Side-chain swaps in a nanobody against a cupin domain-containing protein

The target, a cupin domain-containing protein: MTYQTMSFDSLRPASGAAVFHGSEHGAHASFFVNSRGAERHRHPYEEIFVLLDGEIDFIIDGESGHAASETVIVIPAHTWHEFTATSADGVKMVNIHPVAQMQTEWAR

The starting nanobody, numbered sequentially rather than by an antibody scheme: EVQLVESGGGLVQAGGSLRLFCAASGFTEGLGTIAWLRQAPGKRREWVALITRDGRAYYADSVKDRFTISRDNAKNTVSLQMNSLKPEDTAIYFCARILGLYYDLWGQGTQVTVSS

Folding the sequences together gives this model.
């Protein structure tokens, strides 16, 4: 197989939140239809957020910010971050983990 | 095993108030970020309010200025104070925990019925 495709419709669950995890051999792309946010965590690699619709408040490395749709956020490796959707329908976004295996450290 | 349990639902007249509670049963790490959602008959489940671990609160437009979400970390509970209730607030109300980018733990729901 030389390529794969997956559509938004194939990712929509009945609950309104959908997650697609990427290839076992390449970067992971997680696709969220209406995320409400994530608690403080970090990765041993860079993470990329691509905001497609909605808005978020975030805290990255202790600094607060806000991002609207059509924004890319690059989060450096080993950087604590969290976010919360401020829009009523949550945020539509893609999270890219440029690794074959995702690793997440949650703050506790 | 951690479970979320809602309480405080019931029947109330329009204009009245109710307070819902979400408590963790089971042990250990406390509640984290908690959301309230609701589902009226024949409708999809919709987000109502959310409170982060550090206490920041967010609300859907339909309930803003009428509902207040708060947390009591000593009691390991989150509450939803619902004032100025309307018949359209009638629904099953659920609390849910957000750990990652999705709800990872749900309560069973509590019925709120607002009569005219």
């Amino acid at each position: 197989m030389t390529y794969q495709t997956m559509s938004f419709d194939s990712l929509r669950p009945a609950s309104g939140a959908a997650v697609f995890h990427g290839s076992e051999h390449g970067a992971h792309a997680s696709f969220f239809v209406n995320s409400r946010g994530a608690e403080r965590h970090r990765h041993p690699y860079e993470e990329i957020f691509v905001l497609l619709d909605g808005e978020i408040d975030f805290i990255i490395d202790g600094e607060s910010g806000h991002a609207a749709s059509e924004t890319v956020i690059v989060i450096p490796a080993h950087t604590w971050h969290e976010f919360t959707a401020t829009s009523a329908d949550g945020v539509k976004m893609v999270n890219i983990h440029p690794v074959a295996q995702m690793q997440t450290e949650w703050a506790r | 095993e951690v479970q979320l349990v809602e309480s405080g639902g019931g029947l109330v007249q329009a204009g009245g108030s109710l307070r819902l509670f979400c408590a963790a049963s089971g042990f250990t790490e406390g509640l984290g970020t908690i959301a309230w959602l609701r589902q009226a008959p024949g409708k999809r489940r919709e987000w109502v309010a959310l409170i982060t671990r550090d206490g920041r609160a967010y609300y859907a437009d339909s309930v803003k200025d009428r509902f207040t979400i708060s947390r009591d970390n000593a009691k390991n509970t989150v509450s939803l104070q619902m004032n100025s209730l309307k018949p359209e607030d009638t629904a099953i109300y659920f609390c849910a925990r957000i750990l990652g980018l999705y709800y990872d733990l749900w309560g069973q729901g509590t019925q709120v019925t607002v009569s005219s």

All structures and binding effects here are computed rather than measured, and they may be mistaken.

1. Binder L99, in CDR3, only grazes target A38, E39 and W106. Should L99M count as a downgrade from the starting design? No, it is predicted to be essentially a lateral move. Methionine rests against target E39 and W106, but one flexible, nonpolar side chain seems to serve about as well as another. The starting design remains the incumbent, the best so far.

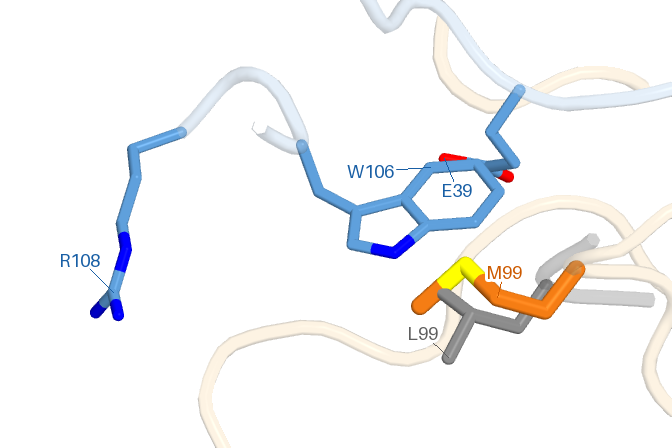
L99M beside target E39, W106 and R108, with the old side chain gray, the new one orange and target residues blue. In every panel, a dashed line is a polar contact in that particular model; the description keeps to bonds found in a majority of the models.

2. Binder Y58, in CDR2, hydrogen-bonds to target D57 and lies against D57, T84 and T86. Gain, loss or no change from Y58F? A predicted loss. The variant cannot be placed reliably on the target. Since phenylalanine keeps the ring and lacks only the hydroxyl, the bond to D57 probably matters.

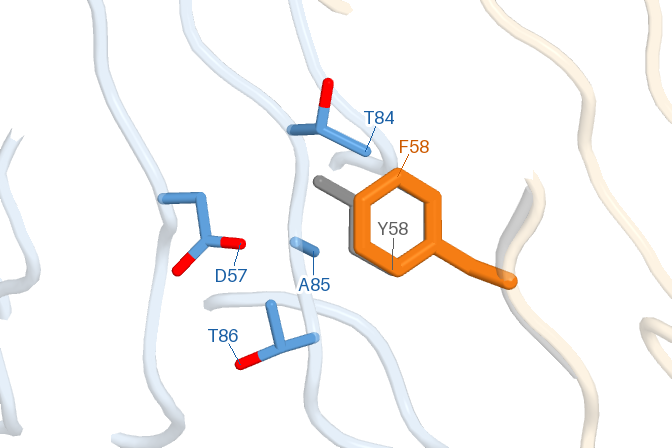
Y58F laid onto the earlier design's pose, near target D57, T84 and T86.

3. Binder G100, in CDR3, brushes target G37, A38, E39 and W106. Will the target be bound less tightly after G100I? Yes, less tightly, by prediction. No dependable complex emerges to show why, but a branched side chain may crowd this spot or forbid a backbone shape that glycine allows.

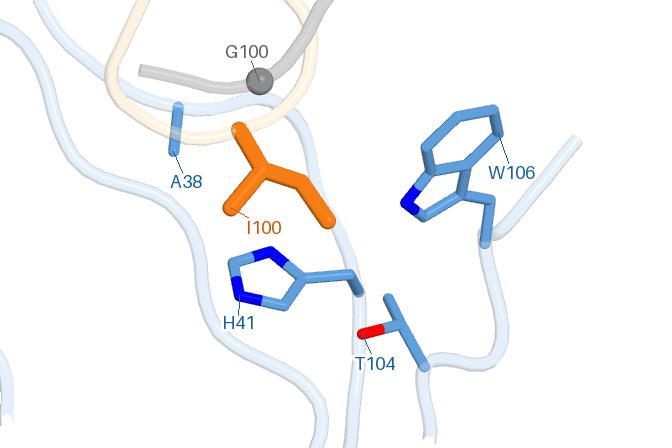
G100I with target A38, H41, T104 and W106.

4. Binder L50, in CDR2, touches target T84, while binder I98, in CDR3, leans on target R36. True or false: with L50T/I98L, the nanobody no longer binds as well as the incumbent. True, it is expected to bind less well. Its placement is uncertain, and neither swap can be blamed alone. Threonine offers less nonpolar surface and leucine moves a branch point, so either could loosen the fit.

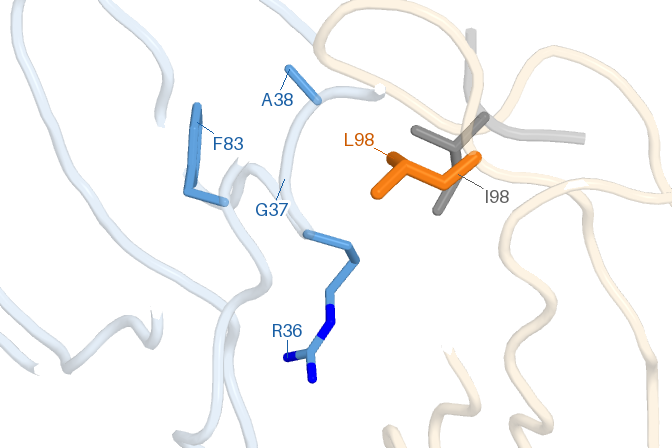
The I98L swap with target R36, G37, A38 and F83.

5. The incumbent still holds I98 against target R36. True or false: I98K strengthens binding. False; predicted binding gets weaker. There is no trustworthy arrangement to inspect, though putting a positive charge beside an arginine, in place of a compact nonpolar group, is a plausible cost.

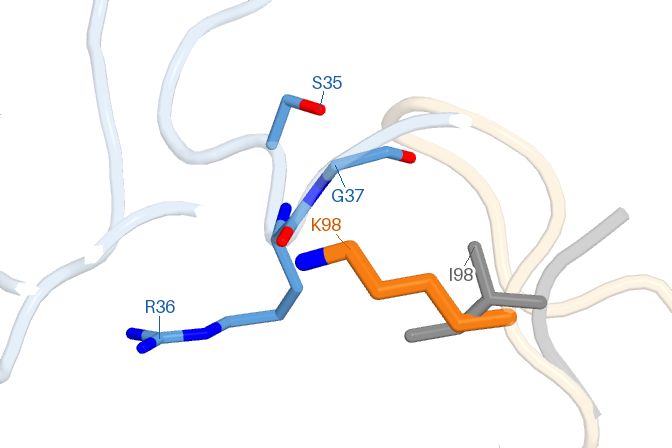
I98K laid onto the earlier design's pose, near target S35, R36 and G37.

6. Binder Y103, in CDR3, also lies against target R36. What is the binding outcome of Y103N? A large predicted improvement, and this variant becomes the incumbent. Asparagine merely skims target W106, but much changes elsewhere. Binder R44 and R97 gain salt bridges to target D89 and E39 respectively, binder I98 reaches target G37, and binder D54 no longer sits near the like charge of target E82. Binder L101 gives up its backbone hydrogen bond to target S35 and its contact with A38. Removing the bulky ring probably lets the nanobody settle differently.

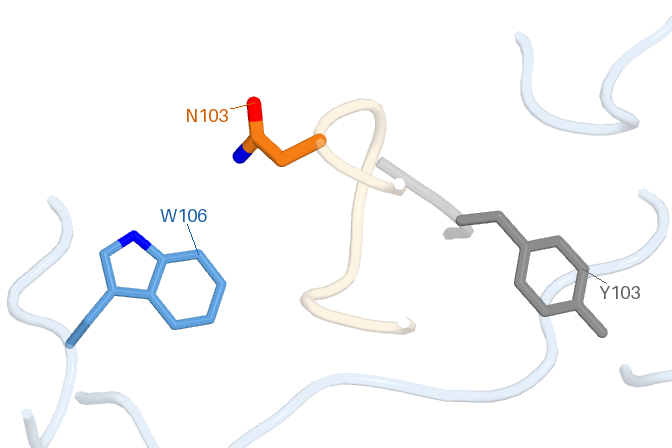
Y103N near target W106, with the old binder laid onto the new pose.

7. Binder I98 now fits against both target R36 and G37. Is I98F a downgrade from the incumbent? Yes, a large one in the prediction. The variant finds no convincing position on the target. Contact with a glycine means a close approach to the target's backbone, which may leave too little room for a rigid ring.

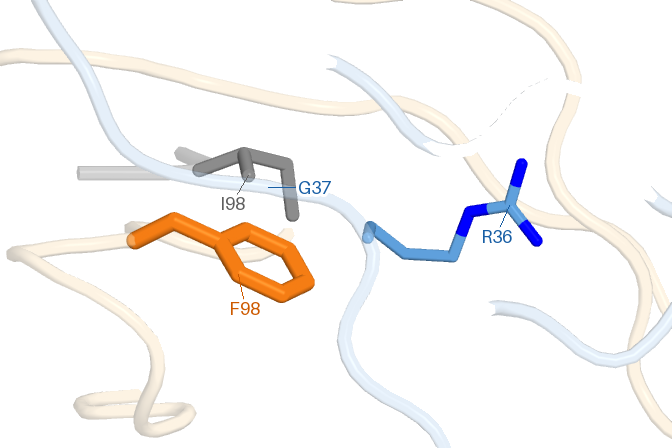
I98F with target R36 and G37.

8. Binder L99 shares a backbone-to-backbone hydrogen bond with target E39 and rests on E39 and W106; binder L101 touches target F32 and W106. Gain, loss or no change from L99P/L101M? No real change is predicted, so the incumbent stays. Proline keeps the backbone bond but drops the packing, methionine lies against target R108 instead, and binder Y102 leaves target V19. The contacts do not explain why these losses cost so little.

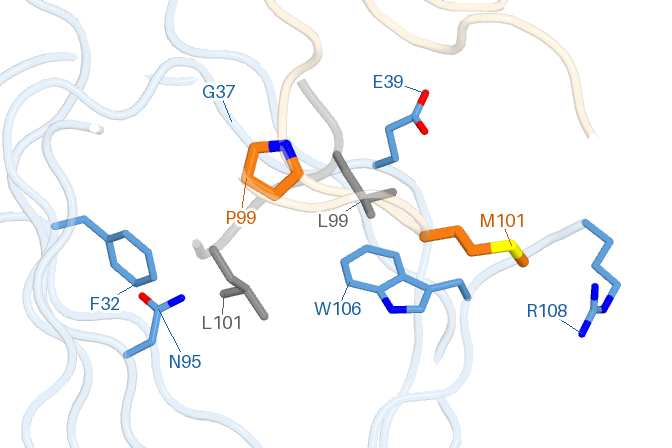
L99P/L101M with target F32, E39, W106 and R108.

9. Binder L99 retains its hold on target E39 and W106, and binder Y102, also in CDR3, sits on target V19. Will the target be bound less tightly after L99M/Y102D? No, more tightly in the prediction, and both swaps are carried forward. Methionine keeps the backbone bond to E39 and the W106 contact, while aspartate scarcely reaches target A17. The earlier neutral result for L99M hints that Y102D contributes, but that was a different background, and no new contact explains the gain.

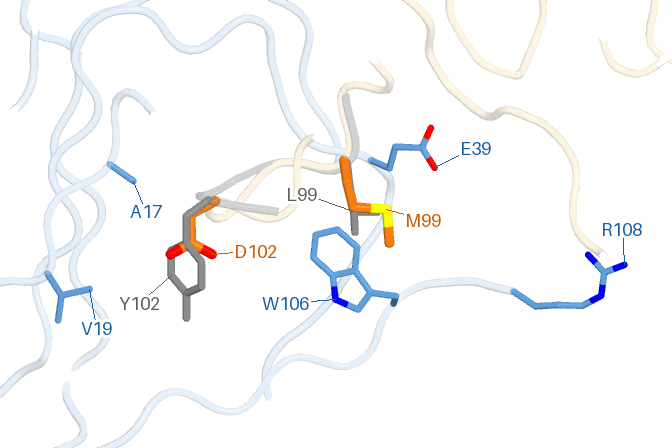
L99M/Y102D with target A17, V19, E39 and W106.

10. Binder I98 meets target R36 and G37, and binder N103 lightly touches target W106. True or false: with I98L/N103F, binding falls short of the incumbent's. True, modelled binding is weaker. Leucine keeps only G37, phenylalanine takes up R36, and binder M99 loses its backbone bond to target E39 and its packing on W106. A ring at 103 may again disturb the loop's seating, although the two swaps are not separated here.

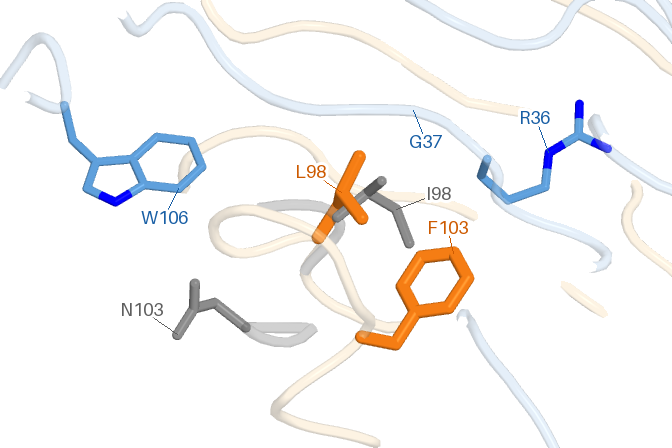
I98L/N103F with target R36, G37 and W106.

11. Binder Y58 still hydrogen-bonds to target D57 and covers T84 and T86. True or false: Y58R strengthens binding. False; it is predicted to get much weaker, and no reliable bound structure results. Arginine could in principle pair with D57, but this site seems to need a flat ring and a well-placed hydroxyl together.

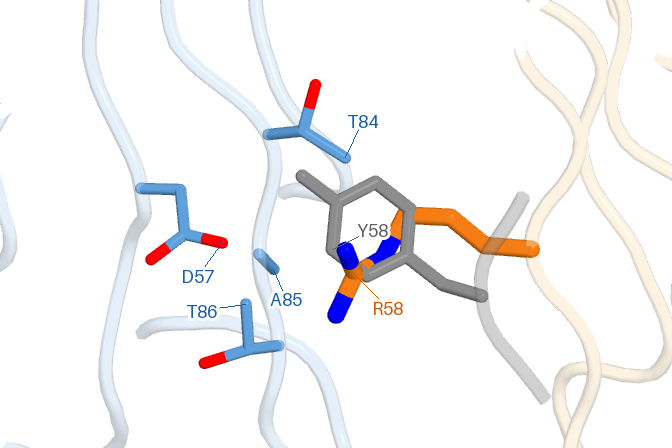
Y58R with target D57, T84 and T86.

12. Binder G32, in CDR1, makes only glancing contact with target E39. What does G32E do to binding? It brings a large predicted reduction. The glutamate presses against E39, and binder R53 loses its salt bridge to that residue. Adding a side chain here probably intrudes on the contacts around E39, with repulsion between the two acids adding to the cost.

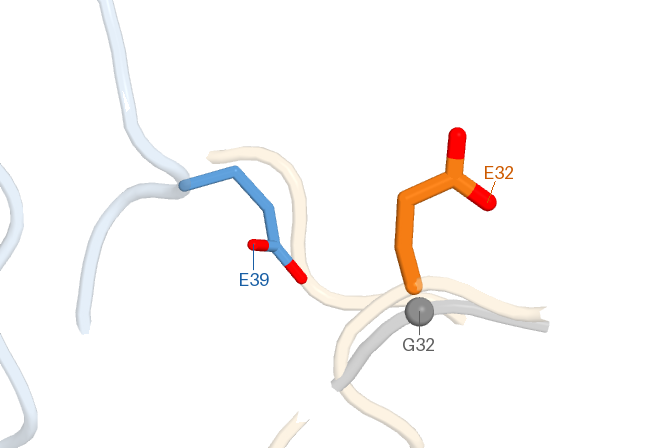
G32E with target E39.

13. Binder M99 bonds through its backbone to target E39 and lies against W106. Should M99Y be considered a downgrade? Yes, a predicted downgrade. The backbone bond survives and the W106 packing goes. That loss may not be the whole reason, because the proline-containing variant shed the same contact without penalty; the large ring may also be harder to accommodate.

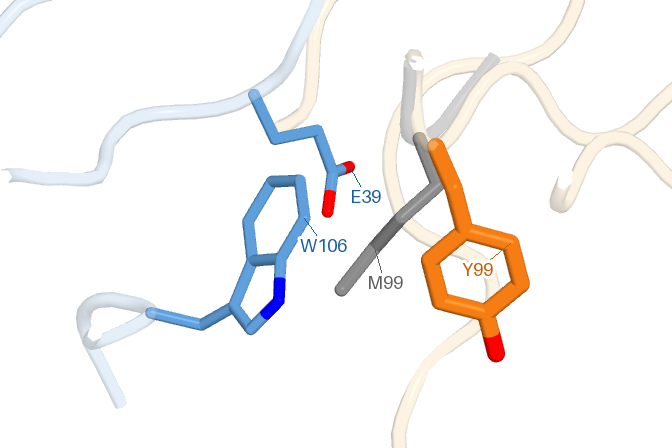
M99Y with target E39 and W106.

14. In CDR2, binder L50 touches target T84 and binder R53 forms a salt bridge with target E39. Gain, loss or no change from L50F/R53Y? A large computed loss. Phenylalanine contacts target R36 and T84, tyrosine hydrogen-bonds to target E82, and binder L101 picks up target M102. However, the R53 bridge disappears, along with binder Y58's bond to target D57 and binder I98's contact with target G37. The new contacts appear to be worth less than the old, though neither swap can be singled out.

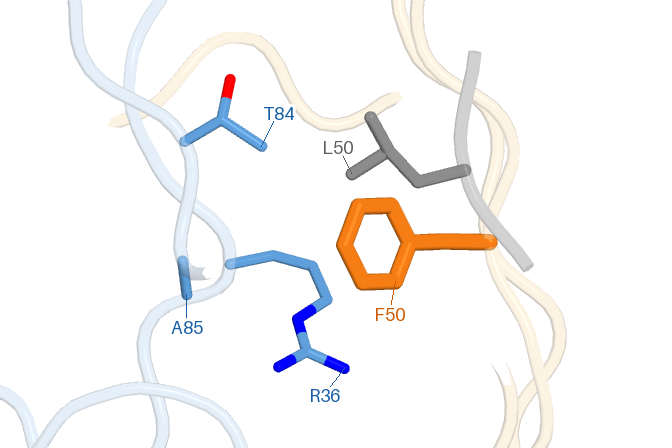
The L50F swap with target R36, T84 and A85.

15. Binder M99 engages target E39 and W106, and its neighbour G100 just reaches target G37, A38 and W106. Will the target be held less tightly after M99I/G100F? Yes, the predicted grip is looser. Isoleucine preserves methionine's contacts, and phenylalanine settles against target F32, A38 and W106, while binder L101 loses W106. The ring may compete with L101 for space. That would agree with the G100I result, but M99I could also contribute.

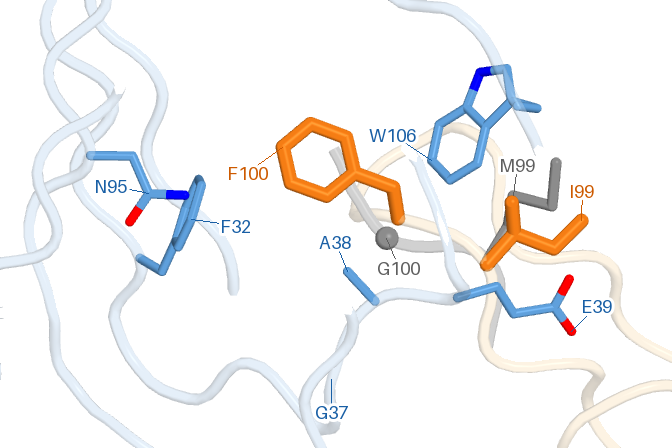
M99I/G100F with target F32, A38, E39 and W106.

16. Binder L50 and Y58 both rest on target T84, and Y58 also touches target T86 and bonds to D57. True or false: with L50F/Y58N, the nanobody no longer matches the incumbent. True, it is expected to bind far less well. Its position on the target is unresolved. Asparagine is probably too short to stand in for tyrosine, although the added bulk at 50 may share the blame.

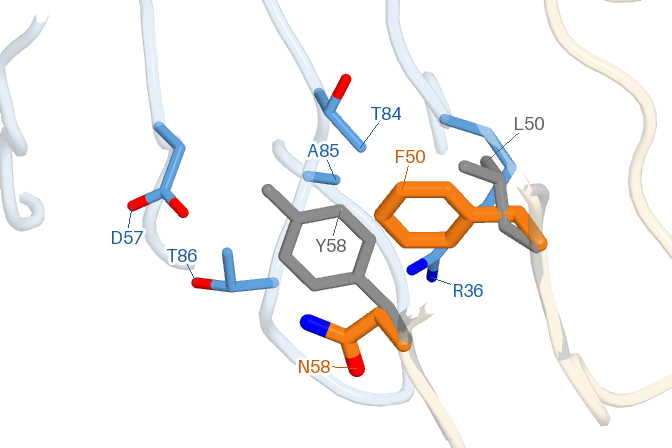
L50F/Y58N laid onto the earlier design's pose, near target R36, D57, T84 and T86.

17. Binder L101 nestles among target F32, H41, T104 and W106. True or false: L101K strengthens binding. True, predicted binding improves, and the variant becomes the incumbent. Lysine runs along target H41, H43 and W106, hydrogen-bonds to H43 and H97, and forms a salt bridge with E47, while binder T33 loses a hydrogen bond to target E39. The pocket apparently has a polar, acidic end that lysine's amino group can use and leucine cannot.

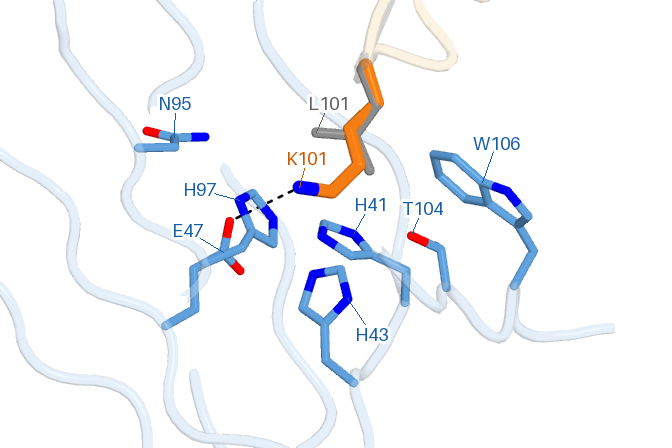
L101K with target H41, H43, E47, H97 and W106.

18. Binder K101 now ties together target H43, H97 and E47 while lying along H41 and W106. What is the binding outcome of K101H? A predicted reduction. Histidine touches target H41, M102 and W106 but makes none of lysine's polar links, and the return of binder T33's bond to target E39 does not make up for them. Being shorter and mostly uncharged, histidine probably cannot satisfy E47.

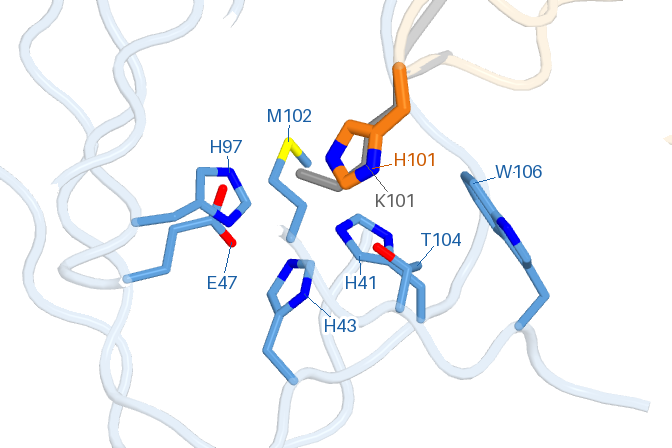
K101H with target H41, H43, E47, H97, M102 and W106.

19. Binder G32 sits at the edge of target E39, with which binder R97, in CDR3, forms a salt bridge. Is G32K/R97K a downgrade from the incumbent? Yes, according to the prediction. Binder K32 touches E39 and hydrogen-bonds to the backbone of target A107, but K97 has no lasting contact. Binder T33, R53 and M99 gain contacts with target E39, R108 and R36 respectively, while binder I98, M99 and K101 lose target G37, W106 and H41. The lost bridge and loosened CDR3 may outweigh the gains, and either swap could be responsible.

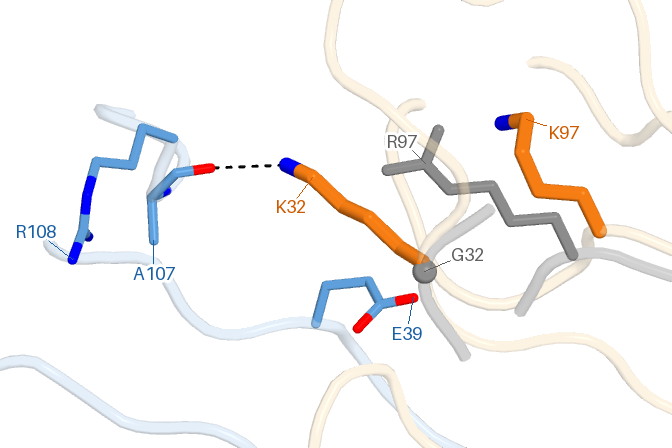
G32K/R97K with target E39, A107 and R108.

The best design overall is variant 17, which carries L99M/L101K/Y102D/Y103N. It is predicted to bind far better than the start, and its interface is modelled with confidence.

Its sequence: EVQLVESGGGLVQAGGSLRLFCAASGFTEGLGTIAWLRQAPGKRREWVALITRDGRAYYADSVKDRFTISRDNAKNTVSLQMNSLKPEDTAIYFCARIMGKDNDLWGQGTQVTVSS

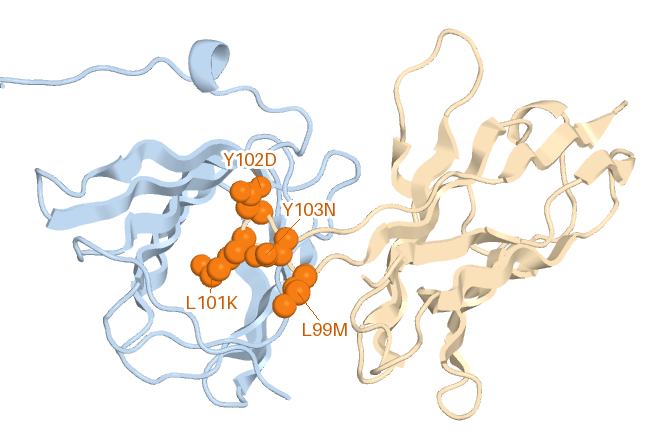
The whole final complex, with the target pale blue, the binder pale orange and the side chains that differ from the start as orange spheres.

In CDR3, the predictions favor a long, positive side chain at binder position 101, where lysine reaches target E47, H43 and H97. They also favor isoleucine at 98 against target R36 and G37, methionine or leucine at 99 beside target W106, glycine at 100, and a small polar residue at 103. Aspartate at 102 belongs to a favorable pair of swaps, though its own share is unknown. Target E39 is a hub, held by binder T33, R97 and the backbone of residue 99.

Elsewhere, the predictions favor tyrosine at binder position 58, with its hydroxyl on target D57 and its ring over T84 and T86, and leucine beside it at 50. The modelled interface also uses salt bridges from binder R44 to target D89 and from binder R56 to target E82, plus binder W47 against target R36 and A88, although no variant tests these.

The predictions argue against an acid at binder position 32, lysine or a ring at 98, tyrosine at 99, bulk at 100, histidine in place of lysine at 101, and a ring at 103. Extra packing is no guarantee of better predicted binding, especially when it comes at the cost of the polar links to target E39 and D57.